# Nanobody edits against the ribonuclease P protein component

Target, the ribonuclease P protein component from *Pseudanabaena* sp.: MLPNQNRLRRREDFAKVYAKGDRYRGTYLSLKILFDSNTTYTRIGIVVSKKVSKLAVTRNRFKRQLRAIFRQLLSQLKDGLQIVVTVTTVASKPNYQELGDDLKNILAKAKVLHGN

Starting nanobody, numbered sequentially along the chain: DVQLVESGGGLVQPGGSLRLSCAASGFDIDDDVMGWFRQAPGKEREFIGAIAWLFGETFYAVSVKGRFTISRDNSKNTLYLQMNSLRPEDTAVYYCAAEDPSKTGRNPYDYWGQGTLVTVSS

Predicted complex (target, then binder):
């Protein structure tokens, strides 16, 4: 479970990411990443459009899976990152492993992992 | 060939309303992130708000929250900014901008219109 302090919740914080965040795209996921020097906490917000699935249970499953993957990656992420993750529209739905691989690849390309 | 063309700017009194349009060509606005920005004379360009996805998740700067509304008309490939309760400090050139979803990098938006002037004055 992703800790409360690592969740991006306020719409004002989303707005900052949409205003200034750098963009990275993978196969299933798109990320916007903004560094905020005013906090040490890395915060993640996850958005799944109804275009990806009309079913709330399916959208919530994607959110739960991505939160679990980020929970495993937290110690490897640099501090102060404000990240908005969007599940993109694809012909086939990714499984947990595919989501995890796509996310790790994007984060490596963005150079936001320690030792990267 | 992507183009964004803003329209609907003009002179309006404080407390008034204006609706800006951003006509897009060369791409579909359906699934892309689009935003509105403004630039007052002598100031840095300021983020107003963004809309993402077909179903309209919207995010606004604190300075305009509750007064401005972003919407899309996909049949016209057009983004709108409804501005209510206008104040003199809203005077600026207003720009729409769009993300190219195939690109990665430091710039949050790839395509920009030429802008439309909004003047709020007595």
């Amino acid at each position: 479970m992703l800790p409360n302090q690592n969740r991006l919740r306020r719409r004002e914080d989303f707005a900052k990411v949409y205003a200034k965040g750098d963009r990275y795209r993978g196969t299933y996921l798109s990320l916007k990443i903004l560094f905020d020097s005013n906090t040490t906490y890395t915060r993640i917000g996850i958005v799944v459009s109804k275009k990806v699935s009309k079913l709330a249970v399916t959208r919530n499953r994607f959110k739960r899976q991505l939160r679990a993957i980020f929970r495993q990656l937290l110690s490897q992420l640099k501090d102060g990152l404000q990240i908005v993750v969007t599940v993109t529209t694809v012909a086939s739905k990714p499984n947990y492993q595919e989501l995890g691989d796509d996310l790790k690849n994007i984060l490596a390309k963005a150079k936001v992992l320690h030792g990267n | 060939d992507v183009q964004l063309v803003e329209s609907g700017g003009g002179l309006v009194q404080p407390g008034g309303s204006l609706r800006l349009s951003c006509a897009a060509s060369g791409f579909d606005i359906d699934d892309d992130v689009m935003g509105w920005f403004r630039q007052a004379p002598g100031k840095e360009r300021e983020f107003i708000g963004a809309i993402a996805w077909l179903f309209g998740e919207t995010f606004y700067a604190v300075s305009v929250k509750g007064r401005f509304t972003i919407s899309r008309d996909n049949s016209k490939n057009t983004l709108y900014l409804q501005m209510n309760s206008l104040r003199p400090e809203d005077t600026a050139v207003y720009y729409c901008a769009a993300e190219d979803p195939s690109k990665t990098g430091r710039n949050p938006y790839d395509y920009w219109g030429q802008g439309t002037l909004v003047t709020v004055s007595s």

All structures and outcomes here were computed, and none was confirmed by experiment.

## E57L + K103R

When the binder was edited by E57L + K103R, it was predicted to bind about as strongly as before. In CDR2, E57 had formed a salt bridge with target R11, whereas leucine lay against target Y18 and V47 in a shifted pose, perhaps trading charge pairing for hydrophobic contact. Position 103, in CDR3, only grazed target R23 as either residue. The parent sequence stayed as it was.

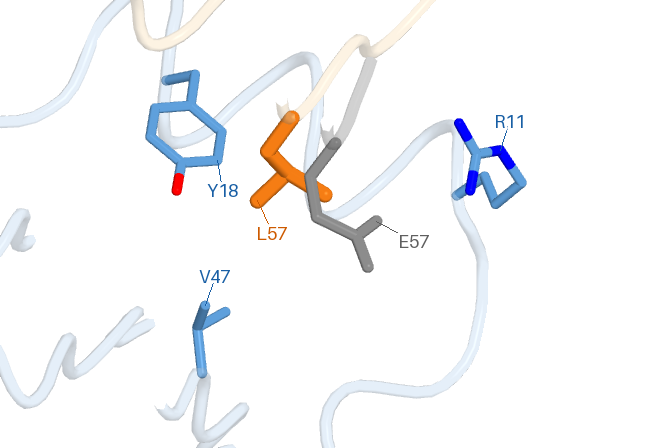
E57L with target R11, Y18 and V47, showing the old side chain in gray, the new in orange and target residues in blue. Only one of the repeated predictions is pictured each time, with dashes for its possible hydrogen bonds; only those that persist from model to model count as bonds in the text.

## E99Y + N107Q

Next came E99Y + N107Q, which worsened predicted binding. In the parent's CDR3, E99 had rested on target R23 and paired with target K32, while N107 made a backbone hydrogen bond to R23. The mutant could not be placed reliably, so its contacts were unknown. Losing the salt bridge was a plausible cost, but neither edit was tested alone.

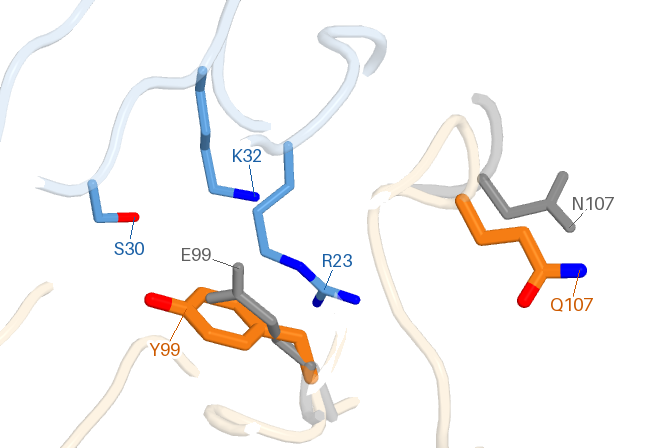
E99Y + N107Q with target R23, S30 and K32.

## L54E + K103R

With L54E + K103R in place, the binder was predicted to outperform the parent sequence. L54, in CDR2, had leaned on target K51, while glutamate only brushed target V47, S49 and K50. R103 brought its positive charge close to target R23, hardly an obvious advantage. An acid near the target's K50 and K51 may have helped electrostatically, although this mutant could not separate the edits. Both were carried forward.

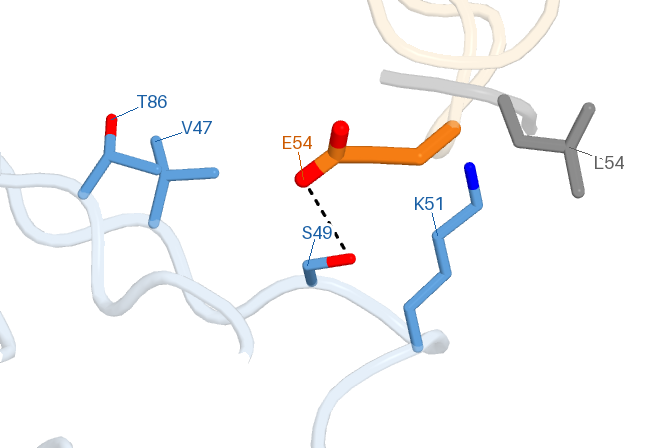
L54E with target V47, S49, K51 and T86.

## E57D + D110Q

For E57D + D110Q, the direction of predicted binding was downward. In this parent, binder E57 scarcely reached target R11, and aspartate did no more. In CDR3, D110 lost its salt bridge to target R23, and glutamine found no lasting partner. That looked the likelier cost, even though binder D32 picked up a salt bridge to R23, but the edits were not separated.

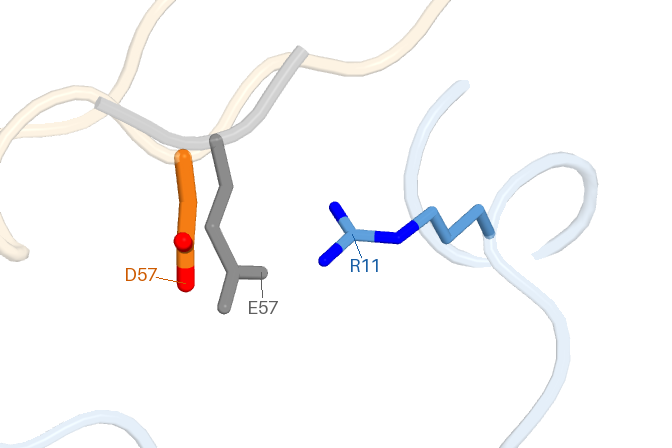
E57D with target R11.

## D30G + E54I

Edited by D30G + E54I, the binder was expected to bind less strongly. Glycine removed the salt bridge from CDR1 to target K51, and isoleucine exchanged the light contacts of E54 for an equally light one with that lysine. Binder A50 also came away from target Y18. Removing two acids beside a basic patch offered a reasonable explanation, with the share of each unknown.

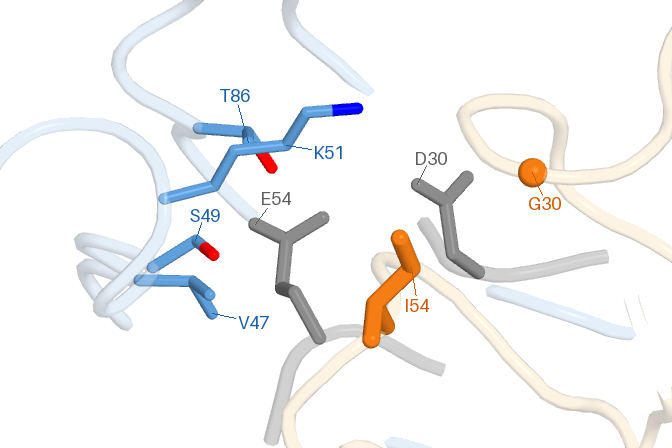
D30G + E54I with target V47, S49, K51 and T86.

## T104D + P108N

The next mutant was T104D + P108N, which left predicted binding about the same. In CDR3, T104 had lain along target R23, Y24 and R25. Aspartate kept the Y24 contact, hydrogen-bonded to the R25 backbone and formed a salt bridge with target K109. Asparagine replaced the proline's glancing contacts with hydrogen bonds to target Y18, G21 and R23, while binder N107 lost its bond to R23. The cost of desolvating polar groups and loosening the loop may have offset the new bonds. Neither edit was kept.

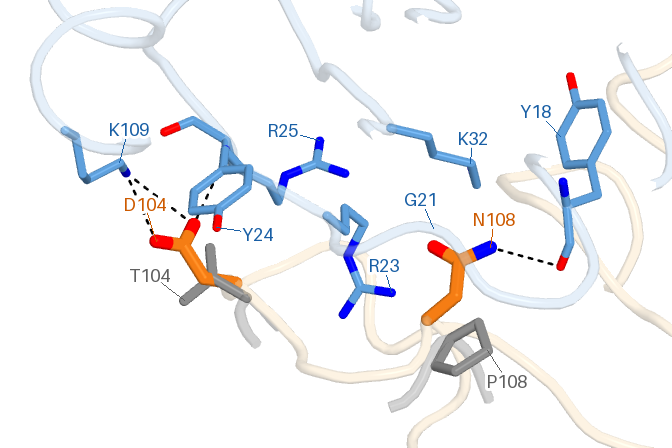
T104D + P108N with target Y18, G21, R23, Y24, R25, K32 and K109.

## W53S

With W53S in place, the binder roughly matched the parent sequence in predicted binding. Neither tryptophan nor serine at this CDR2 position held a steady contact with the target, which probably explained why so large a ring was dispensable. Nearby, binder D31 gained a hydrogen bond to target S49. The parent retained W53.

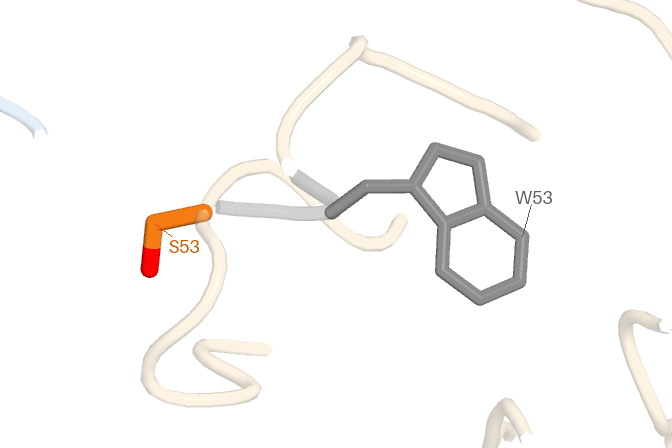
W53S, with no target residue close enough to be drawn.

## P101V

For P101V, predicted binding moved in neither direction, and the edit was not kept. Proline and valine both made a backbone hydrogen bond from CDR3 to target R25. A main-chain interaction can survive a change of side chain, and this one apparently did not need the proline ring.

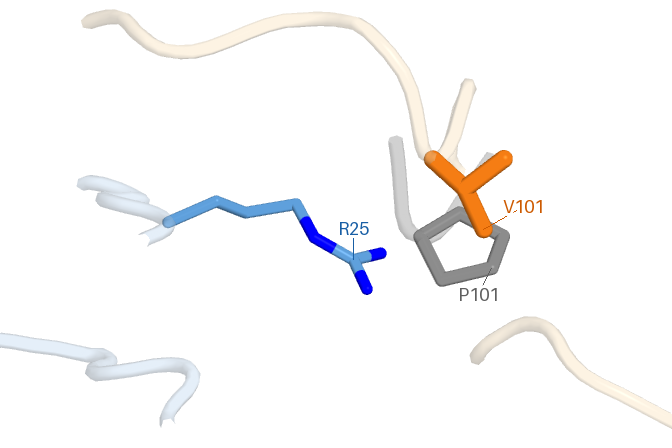
P101V with target R25.

## D110E

When the binder was edited by D110E, it was predicted to bind far less strongly. D110 had formed a salt bridge with target R23, but the mutant gave no trustworthy pose to compare. Since glutamate preserved the charge and added only a methylene, the result suggested that reach and geometry mattered, either for meeting the arginine or for shaping CDR3. The earlier loss with a mutant containing the similarly longer glutamine fitted that reading.

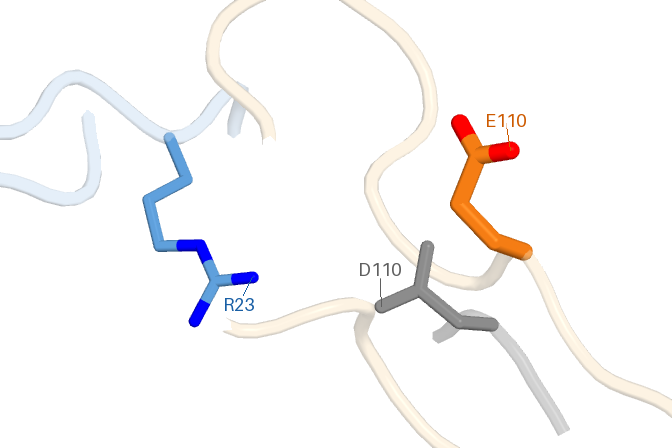
D110E with target R23.

## E54L

Then came E54L, which greatly worsened predicted binding. Leucine made a backbone hydrogen bond to target S49 in place of the glutamate's faint contacts, while binder D31 lost its packing against target K51 and binder A50 left target Y18. Because R103 remained, this mutant isolated position 54 and pointed to glutamate as the useful half of L54E + K103R. Attraction to the nearby target lysines, which needs no tight contact, would also fit the result with isoleucine.

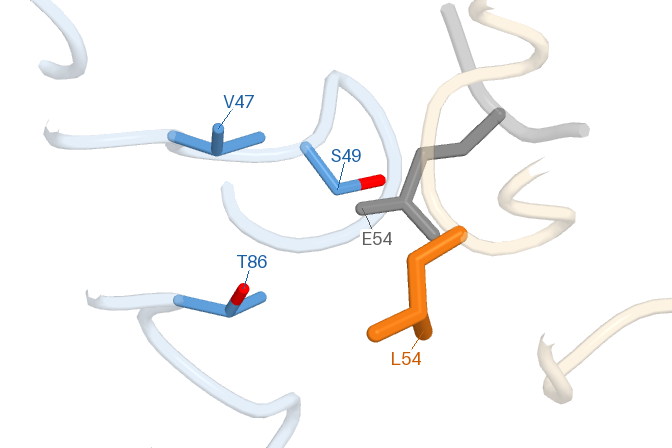
E54L with target V47, S49 and T86.

## G105S

With G105S in place, the binder was predicted to outperform the parent sequence by a wide margin. Glycine and serine made the same main-chain hydrogen bond from CDR3 to the backbone of target R23, on a strand. Binder P108 gained contact with target A19 and a backbone hydrogen bond to R23, while binder T104 stopped packing against that arginine. Serine, being less flexible, may have steadied the loop, though the contacts alone did not explain so large a gain. This mutant became the parent sequence.

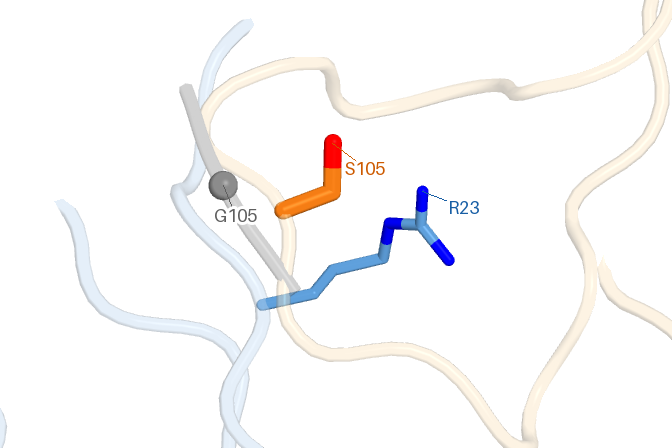
G105S with target R23.

## E57L

For E57L alone, predicted binding stayed about level. The salt bridge to target R11 gave way to packing against target R11, A15 and Y18. The pose shifted again, and framework F47 of the binder left target A15 and Y18 and met K20. The helix seemed to accept either charge pairing or hydrophobic contact from position 57, and the parent kept glutamate.

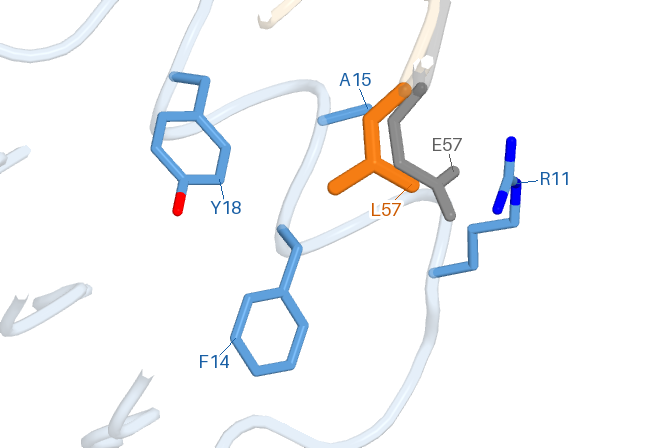
E57L with target R11, F14, A15 and Y18, the old binder superposed on the new pose.

## W53S in the S105 background

Edited by W53S, this parent sequence was expected to bind about as strongly as before. Here the tryptophan had rested against target V47, and serine gave up that contact. Binder D31 and E54 gained contacts with target S49, while the salt bridges from D31 to target K51 and from binder E57 to target R11 disappeared. The ring appeared to contribute little overall even when it reached the target. The edit was not kept.

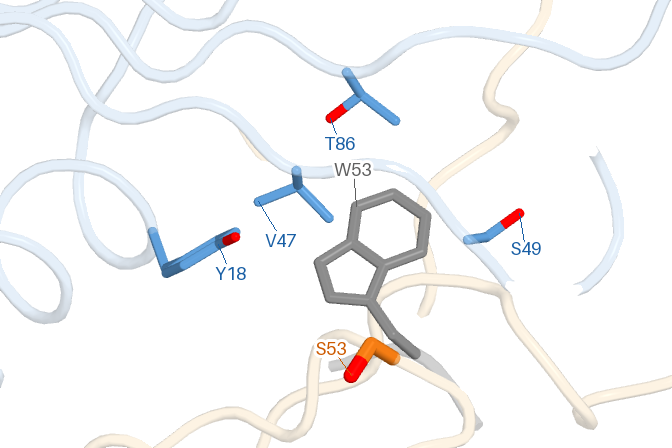
W53S with target Y18, V47, S49 and T86.

## F55Q

The next edit was F55Q, which slightly improved predicted binding and was carried forward. Both phenylalanine and glutamine at this CDR2 position lay against target K50. A polar amide may have suited the lysine's surroundings better than an aromatic ring, but no new contact accounted for the small difference.

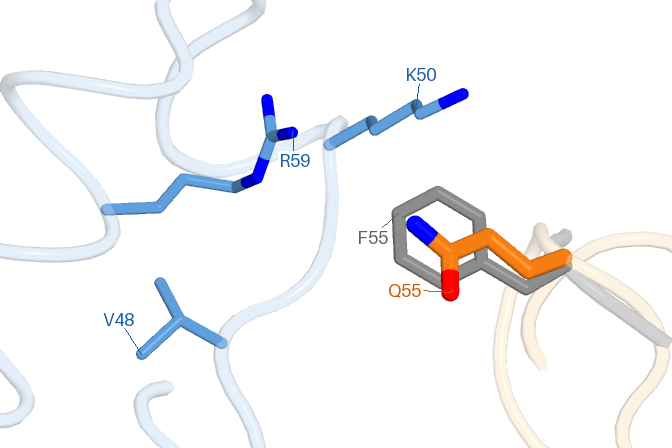
F55Q with target V48, K50 and R59.

## L54E + F55Q + K103R + G105S

The best design overall carried L54E + F55Q + K103R + G105S. It was predicted to bind far better than the start, and its interface was modelled with confidence.

Final sequence: DVQLVESGGGLVQPGGSLRLSCAASGFDIDDDVMGWFRQAPGKEREFIGAIAWEQGETFYAVSVKGRFTISRDNSKNTLYLQMNSLRPEDTAVYYCAAEDPSRTSRNPYDYWGQGTLVTVSS

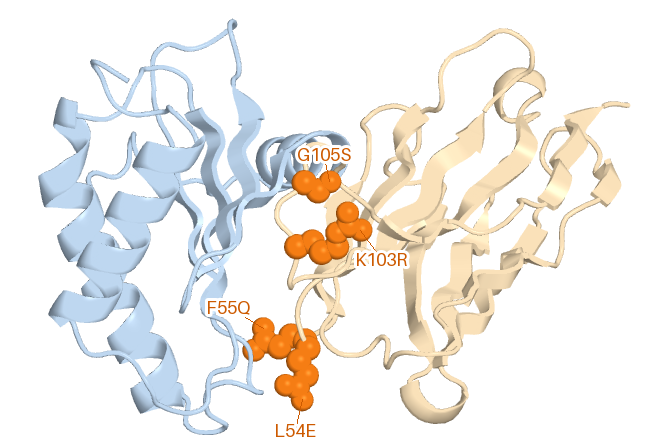
The whole final complex, with the target in pale blue, the binder in pale orange and side chains that differ from the start as orange spheres.

The predictions favored a binder that laid CDR3 along the target strand from D22 to R25, centered on R23. Binder D100, S105, N107 and P108 made backbone hydrogen bonds to that arginine, D110 formed a salt bridge with it, and E99 paired with target K32. Serine was strongly preferred to glycine at 105, and aspartate to glutamate at 110.

Near target K50 and K51, they favored acidic and polar side chains on the binder: D30 and D31 for salt bridges, glutamate at 54 and, marginally, glutamine at 55. Against the target helix around A15 and Y18, the binder used aromatic F47 and F59 and small hydrophobic V33, A50 and A52, although none of these was varied.

The predictions argued against hydrophobic residues at binder position 54 and a longer side chain at 110. Less certainly, since the evidence came from paired edits, they also disfavored removing the acids at 30, 99 and 110. The edits tried at 53, 101, 104 and 108, and leucine at 57, were tolerated without benefit, even where they added contacts.